A tryptophan set in a loop, with an arginine a few residues along, marks the site on this peptidyl-prolyl cis-trans isomerase from Marinilabiliales. The binder is an antibody Fv with a heavy chain (HC) and a light chain (LC). All structures and effects on binding described here come from computer prediction, not from experiment.

Target: MKKKNKKQGGSSGQNRKTSEDFLEKNLKKPEINVTESGLQYEIIKEGDGALPDPDGYVKVHQRAMLVGGKTLDDTYKNNEPMEFRLKETIEGYQEGLLMMKTGSRYKFYIPPELAWGKRGSGGRIGPNAVVIFDVSLLECW

Starting Fv: VH: QVQLVQSGAEVKKPGSSVKVSCKASGGNFKRYEISWVRQAPGQGLEWMGGIVPLLGEANYAQKFQGRVTITADESTSTAYMELSSLRSEDTAVYYCARGGHFNAENGFNYWGRGTLVTVSS VL: DIQMTQSPSTLSASVGDRVTITCRASEGISKYLAWYQQKPGKAPKLLIYKASNLQSGVPSRFSGSRSGTEFTLTISSLQPDDFATYYCQQLYENPLTFGGGTKVEIK

Predicted starting complex, target first:
Amino acid sequence: MKKKNKKQGGSSGQNRKTSEDFLEKNLKKPEINVTESGLQYEIIKEGDGALPDPDGYVKVHQRAMLVGGKTLDDTYKNNEPMEFRLKETIEGYQEGLLMMKTGSRYKFYIPPELAWGKRGSGGRIGPNAVVIFDVSLLECW
Amino acid sequence: QVQLVQSGAEVKKPGSSVKVSCKASGGNFKRYEISWVRQAPGQGLEWMGGIVPLLGEANYAQKFQGRVTITADESTSTAYMELSSLRSEDTAVYYCARGGHFNAENGFNYWGRGTLVTVSS
Amino acid sequence: DIQMTQSPSTLSASVGDRVTITCRASEGISKYLAWYQQKPGKAPKLLIYKASNLQSGVPSRFSGSRSGTEFTLTISSLQPDDFATYYCQQLYENPLTFGGGTKVEIK
């Protein structure tokens, strides 16, 4: 196990334990909600626009982070919003975006089972890692 | 739209190295996964490794660990695959392919035309 | 490594036939499977992602399904453009392994 996941930010077992501990602690915070799938989220701002179509597209600002505060991406910094199709995203992000009215800003705490799981992504998102998205839904279509 | 333009065909001797380039158009280069997939004549597809520039170092299939290096240059929107210690069985077409944004899982929806690398003495 | 066993390796069919190609994963991969079409001398083309989602621009005669670790690509009514080699790929765990391919030939 250790050799298999060495490049992806620690061992699978250590990351799983860290992720479980983080999510357990995070859920104790009064502003945190949890869905049936285990997705945790905070509503920072509720908008009044349309909800995204499950087969549709969104335009967002996002700040993606790991547990411990390491920033992976920040579209707010240079005003570089992103557009993508909901069905293409990781399961937790897709579920979360479908709950957002246009104009909303939510923070999602995505369990690894709803994110990159055992695979990870690139060198910085290891296996069994929680991924955190602070996202503003700008448009949907 | 998105295009992946690969460097031209190469003929190499055993024991040498080859470096294939893949220039991406369409913007947001640093946020998308670029993978390398090879196909020997008359054979199937074999994933070699991939990189998301924003997320750091590449991942490699164990079979190629130690012989393949995958890098990316954001300033030119170009990914590179270098395969060292070439053998005749490394003769193949080498494809670059783009996966989804790093927050996505949608298979490889854009492919380069491929680069034929022939290893012969 | 997760092995993808694809069957059949070759399939002869006529225009209008219903064609079914299967891939079986050596262990659980959830729904993280893609299907590709490849014609001679060309790069592969994505057809299906996440087991059952049709890629934009792909005809609706193509569909994908999953039962446990077994995945199926179906072409409901084969067209002349569909004679090609088809590959599955798991995207659950590195290395992102492909099946051995299924060549669909004209009968």

Numbering is sequential along each chain. Binder residues always carry HC or LC, and unlabelled residues belong to the target. Each step is compared with the parent sequence, the best design up to that point.

The opening step combines HC p.Leu55Phe, HC p.His101Tyr and HC p.Glu105His. The leucine lies against Leu72 and the Ser121–Ile125 loop, the histidine meets Met82, and the glutamate bonds to Glu88 and Arg119. The variant ranks higher and becomes the parent sequence. In a shifted pose, HC Phe55 keeps much of the packing without the backbone hydrogen bonds, HC Tyr101 reaches Glu88 and Thr89, and HC His105 meets Trp116. Broader ring contacts may help, though no replacement can be credited alone.

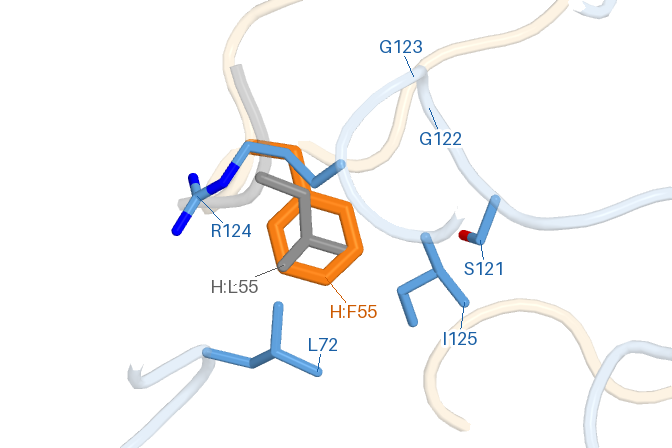
HC p.Leu55Phe beside Leu72 and Ser121–Ile125, with the old side chain gray, the new one orange and target residues blue. Throughout, dashed lines are the polar contacts of just the one model drawn; the text goes by what most predictions agree on, which may be fewer bonds.

HC p.Phe55Pro and HC p.Asn59Ser replace a ring resting on Leu72, Ser121, Arg124 and Ile125 and an amide bonded to the Gly122 backbone. Predicted affinity is far lower, and the pair is dropped. The proline retains only Arg124 and the serine makes no stable contact, so lost loop coverage is a likely cause.

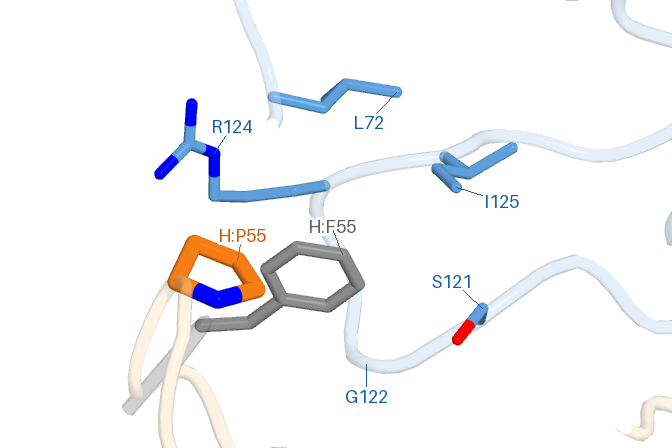
HC p.Phe55Pro with Leu72, Ser121, Arg124 and Ile125.

HC p.Asn59Ile alters that Gly122 partner by itself. The ranking is essentially unchanged, and the parent sequence stays. Isoleucine rests against Gly122, suggesting that the hydrogen bond is dispensable, at least when packing replaces it.

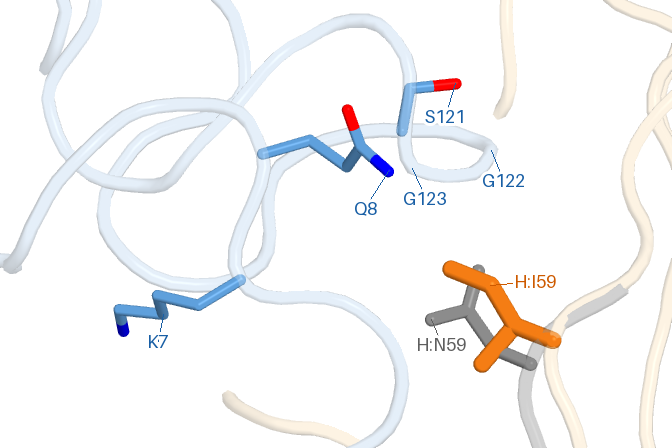
HC p.Asn59Ile near Ser121, Gly122 and Gly123.

HC p.Glu33Asp, HC p.Phe102Val and HC p.Ala104Ile change residues that respectively pair with Arg119, contact Trp116 and touch Ile90. This is a much poorer predicted binder and is discarded. Valine and isoleucine both meet Trp116, and isoleucine also reaches Arg119, but aspartate loses the salt bridge. Its shorter reach may be responsible, as may crowding from two β-branched side chains.

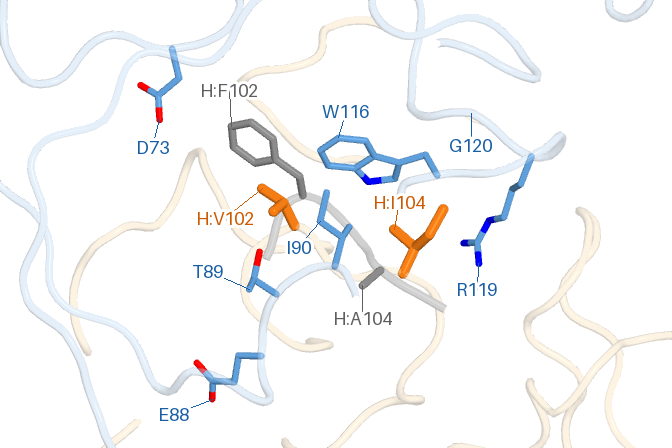
HC p.Phe102Val and HC p.Ala104Ile among Ile90, Trp116 and Arg119.

Next come HC p.Arg31Thr, HC p.Phe55Ile and LC p.Tyr32Lys. The arginine lies along Met82 and pairs with Asp73, the phenylalanine covers Leu72 and the Ser121 loop, and the tyrosine bonds to the Glu113 backbone. The design ranks lower and is set aside. Threonine only grazes its neighbours, isoleucine gives up Leu72 and Ile125, and lysine finds no lasting partner. Any of these losses could contribute.

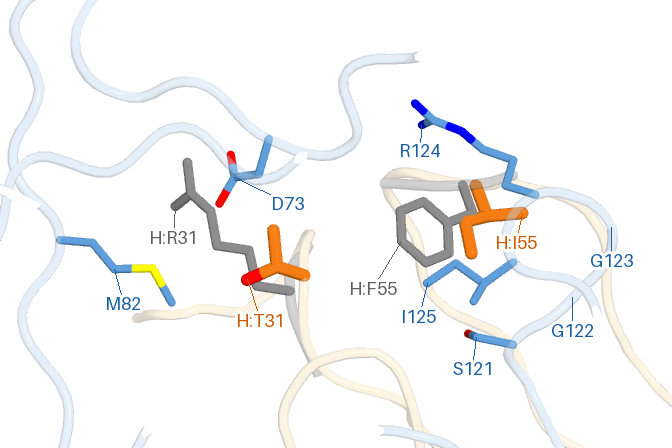
HC p.Phe55Ile and HC p.Arg31Thr with Asp73, Met82, Ser121 and Arg124.

HC p.Arg31Tyr and HC p.Phe55Leu revisit the residues facing Asp73 and Met82 and the Ser121 loop. Predicted affinity holds about level, so neither is adopted. Tyrosine hydrogen-bonds to Asp73 and still covers Met82, while leucine contacts Leu72, Trp116, Ser121 and Ile125. Both seem to do the old jobs with different chemistry.

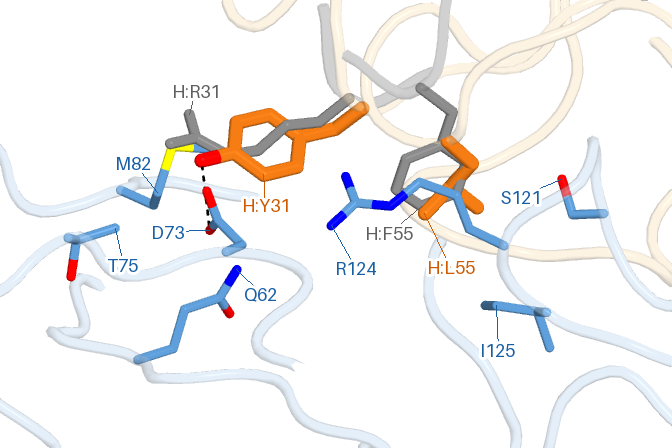
HC p.Phe55Leu and HC p.Arg31Tyr with Asp73, Met82, Ser121 and Ile125.

LC p.Leu91Lys replaces a side chain that only brushes Arg119. The variant ranks about the same and is not retained. Lysine brings a positive charge near the arginine, and the contacts do not explain why this is tolerated.

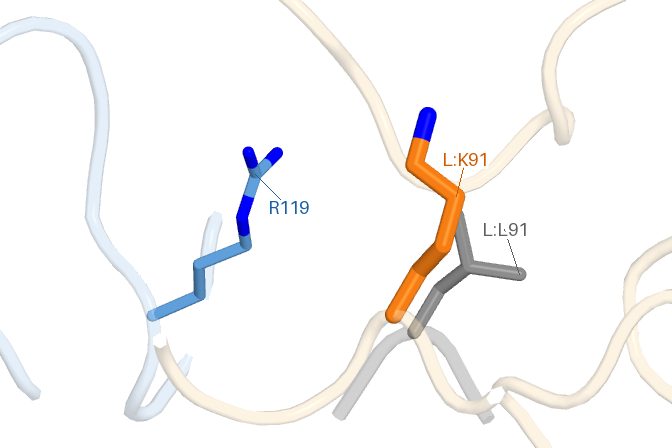
LC p.Leu91Lys beside Arg119.

HC p.Arg31Ile and HC p.Ala104Asn exchange the partner of Asp73 and Met82 and the small residue against Ile90. The result is a poorer predicted binder, so the parent sequence stands. Asparagine bonds to the Thr89 backbone, while isoleucine keeps Met82 but cannot hydrogen-bond to Asp73. Leaving that carboxylate unpaired is one plausible cost.

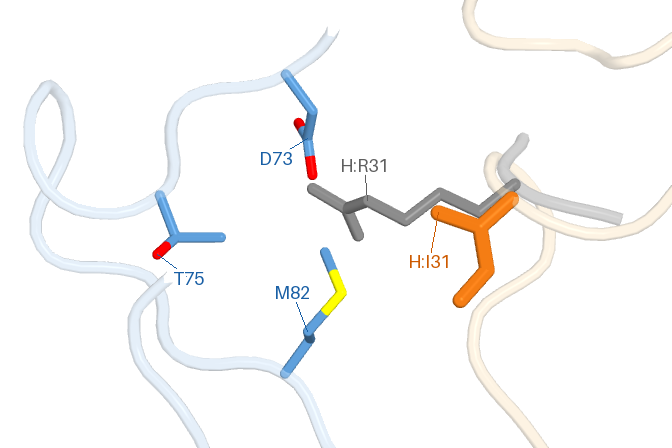
HC p.Arg31Ile with Asp73, Thr75 and Met82.

HC p.Asn103Ser and HC p.Asn106Tyr replace asparagines with only marginal contacts, the former near Trp116 and Arg119, the latter near Lys87. Predicted affinity is higher, and both are carried forward. Serine forms hydrogen bonds with Arg119 and Ser121, and tyrosine lies across Lys87 and Glu88. Together they probably make better use of loosely engaged positions.

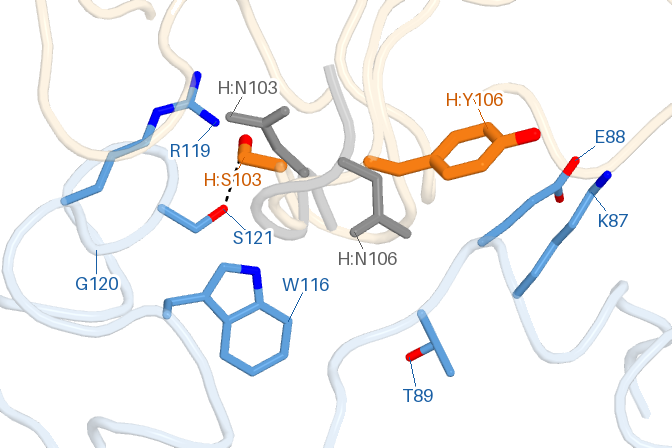
HC p.Asn103Ser and HC p.Asn106Tyr with Lys87, Glu88, Arg119 and Ser121.

HC p.Tyr106Phe removes the hydroxyl from the ring on Lys87 and Glu88. The ranking scarcely moves, and tyrosine remains. Phenylalanine makes the same contacts, which suggests that the ring matters more than the hydroxyl.

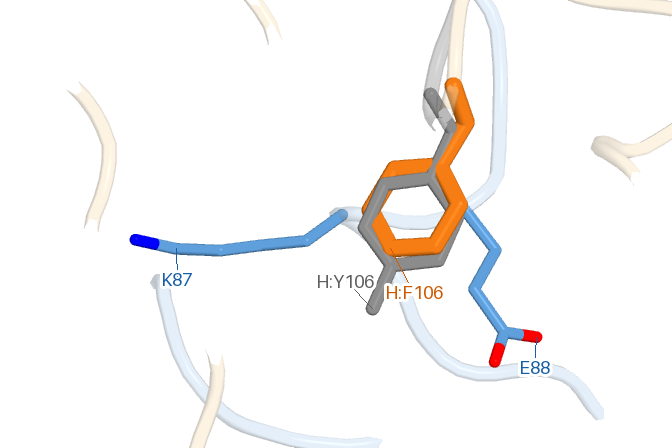
HC p.Tyr106Phe against Lys87 and Glu88.

HC p.Tyr106Arg puts a flexible cation in place of that same ring. It ranks lower and is rejected. Arginine bonds to the Lys87 backbone but loses the packing and forms no salt bridge with Glu88. This patch appears to prefer a flat surface against its side chains.

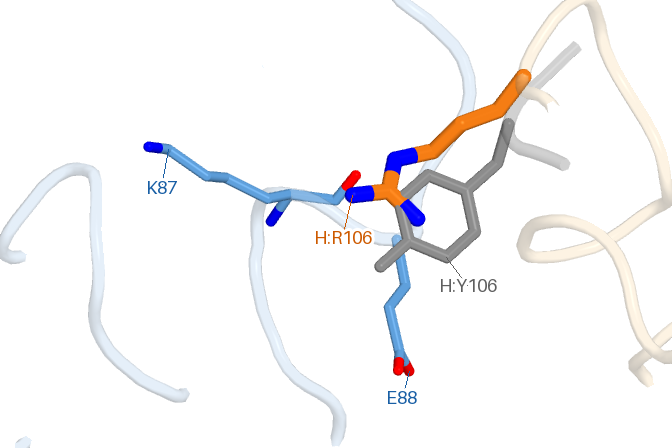
HC p.Tyr106Arg next to Lys87 and Glu88.

HC p.Arg31Ser and HC p.His105Phe alter the contact with Asp73 and Met82 and a histidine now just skimming Ala115, Trp116, Gly117 and Arg119. Predicted affinity is much lower, and neither is kept. Phenylalanine settles against Trp116, but serine hardly reaches Asp73 or Met82. That loss fits the earlier pattern at HC position 31, although the phenylalanine may share responsibility.

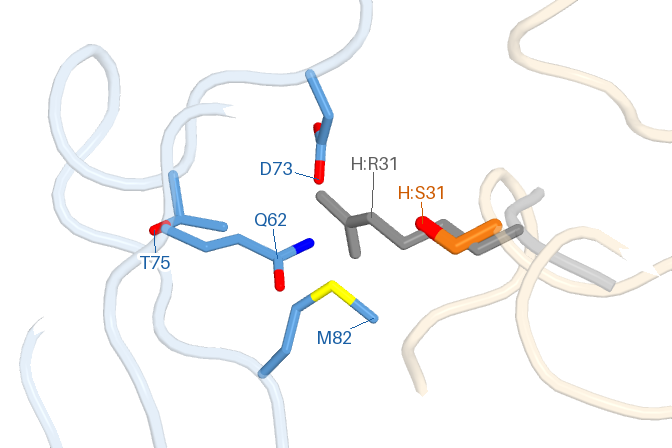
HC p.Arg31Ser with Asp73, Thr75 and Met82.

HC p.Phe102Met replaces a ring that contacts Asp73 and Trp116 and whose backbone bonds to Trp116 and Ser121. The variant is a better predicted binder and becomes the parent sequence. Methionine packs against Trp116 and Phe133, with a backbone hydrogen bond to Thr89. Its flexible, unbranched chain probably fits between these aromatics more easily. Elsewhere, LC Lys50 regains a salt bridge with Glu91.

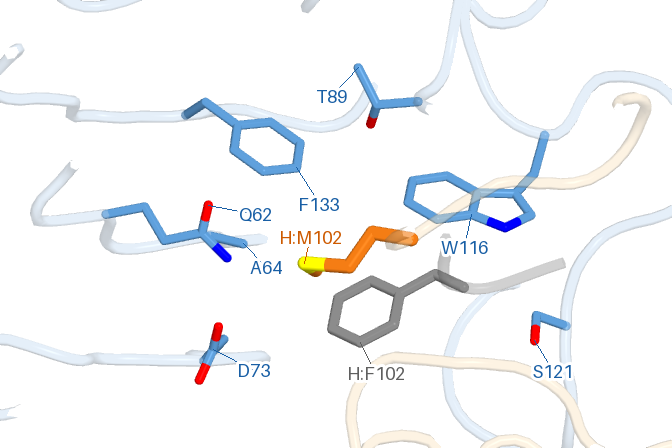
HC p.Phe102Met among Asp73, Thr89, Trp116 and Phe133.

HC p.Leu54His changes a residue that leans on Asp73 and bonds through its backbone to Arg124. The design ranks lower, so leucine stays. Histidine adds a hydrogen bond to Asp73 but loses the one to Arg124, apparently an unfavourable exchange in this setting.

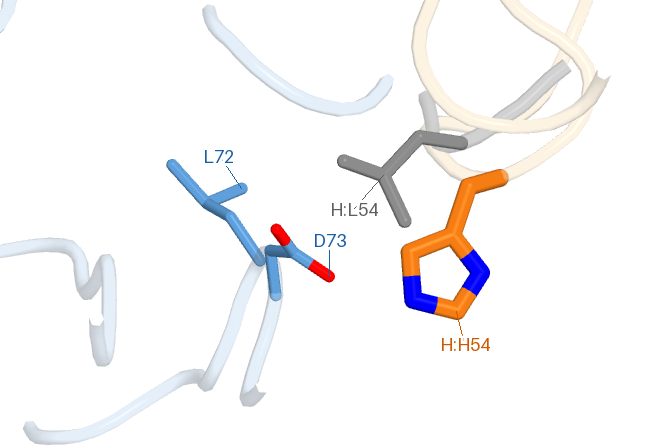
HC p.Leu54His beside Leu72 and Asp73.

HC p.Leu54Arg, HC p.Gly56Glu and HC p.Tyr106His replace that leucine, a glycine without stable contacts, and the ring on Lys87 and Glu88. Predicted affinity is roughly unchanged, and the parent sequence is kept. Arginine pairs with Asp73 but sits near the like-charged Arg124, which glutamate now bridges. Histidine retains only Glu88. Gains and losses may cancel.

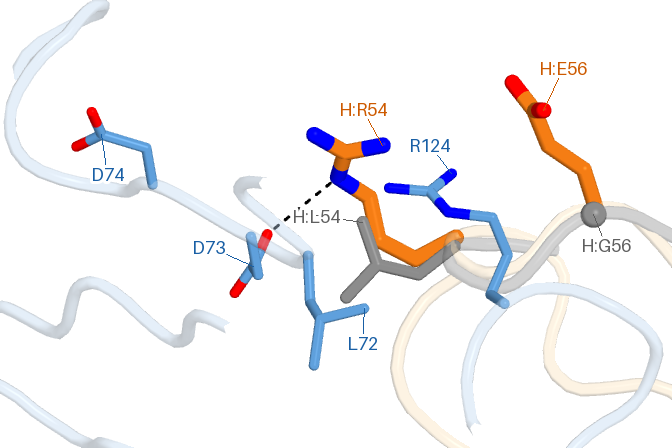
HC p.Leu54Arg and HC p.Gly56Glu with Asp73 and Arg124.

HC p.Tyr101Ser and LC p.Glu93Asp shorten two side chains. The tyrosine now contacts Gln62 and Phe84 and hydrogen-bonds to Gln62 and Thr89, while the glutamate lies along Lys118 in a salt bridge. This poorer predicted binder is not taken forward. Serine bonds only to the Thr89 backbone, and aspartate keeps the bridge without the packing. Losing the ring seems the likelier cause.

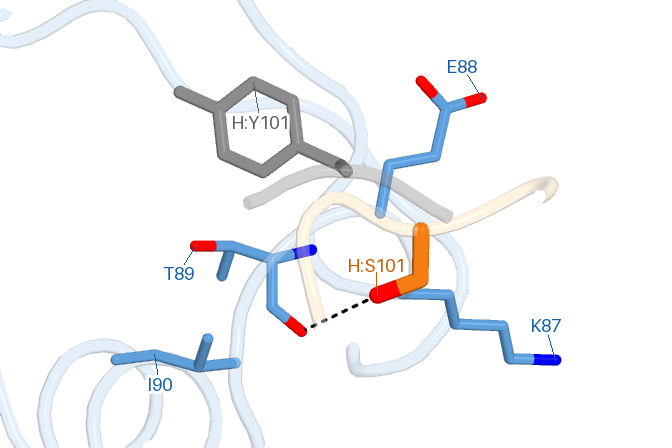
HC p.Tyr101Ser near Glu88, Thr89 and Ile90, with the old binder laid onto the new pose.

HC p.Tyr32Ser, HC p.Glu57Lys and HC p.Ser103Thr involve a tyrosine grazing Phe84 and Glu88, a glutamate grazing Gly122 and Gly123, and a serine now bonded to the Glu88 backbone and resting on Thr89. The combination ranks lower and is dropped. None of the new residues makes more than a faint contact. Threonine's extra methyl may disturb the close backbone approach, but its effect is not isolated.

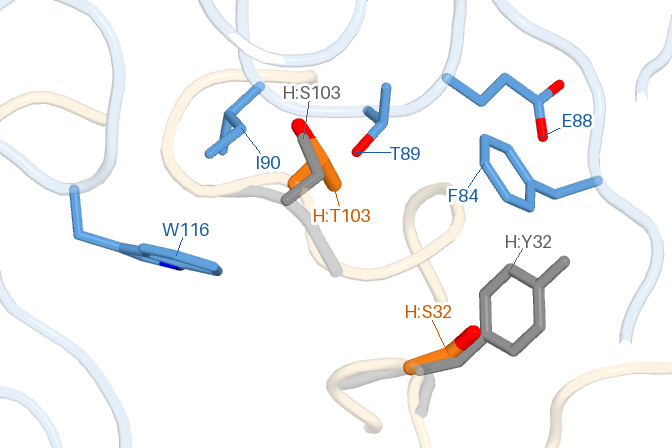
HC p.Ser103Thr and HC p.Tyr32Ser with Phe84, Glu88, Thr89 and Trp116.

The best design overall carries HC p.Leu55Phe, HC p.His101Tyr, HC p.Phe102Met, HC p.Asn103Ser, HC p.Glu105His and HC p.Asn106Tyr, with the LC unchanged. It ranks far higher than the starting Fv, and its interface is predicted with confidence.

Final Fv: VH: QVQLVQSGAEVKKPGSSVKVSCKASGGNFKRYEISWVRQAPGQGLEWMGGIVPLFGEANYAQKFQGRVTITADESTSTAYMELSSLRSEDTAVYYCARGGYMSAHYGFNYWGRGTLVTVSS VL: DIQMTQSPSTLSASVGDRVTITCRASEGISKYLAWYQQKPGKAPKLLIYKASNLQSGVPSRFSGSRSGTEFTLTISSLQPDDFATYYCQQLYENPLTFGGGTKVEIK

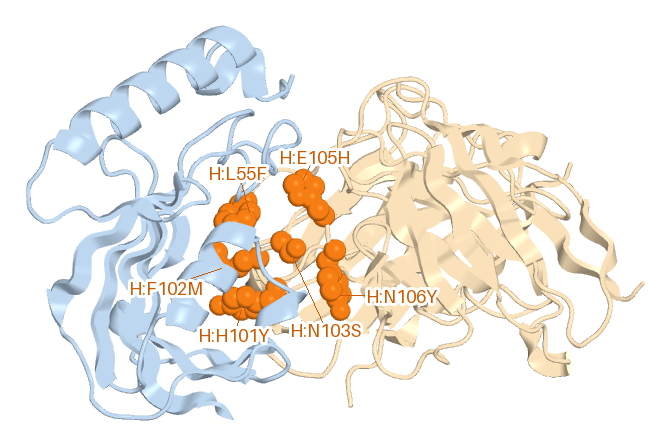
The final complex, with the target pale blue, the binder pale orange and side chains that differ from the start as orange spheres.

The predictions favor an interface centred on the third HC binding loop. Methionine at HC 102, against Trp116 and Phe133, is the only gain traced to a single replacement. Around it they favor tyrosine at HC 101 for Gln62 and Phe84, serine at HC 103, and tyrosine or phenylalanine at HC 106 over Lys87 and Glu88.

On the flanks, the favored designs have a long hydrogen-bond donor at HC 31, arginine or tyrosine, spanning Asp73 and Met82, and phenylalanine or leucine at HC 55 against the Ser121 loop. They also keep HC Glu33 paired with Arg119, LC Glu93 with Lys118, and LC lysines near Glu91.

The replacements to avoid, on these predictions, are histidine at HC 54 and arginine at HC 106. Smaller side chains at HC 31, 33 and 101, and proline or isoleucine at HC 55, are also suspect, though seen only in combinations. Added polar bonds alone do not reliably raise predicted affinity, especially when they displace existing contacts.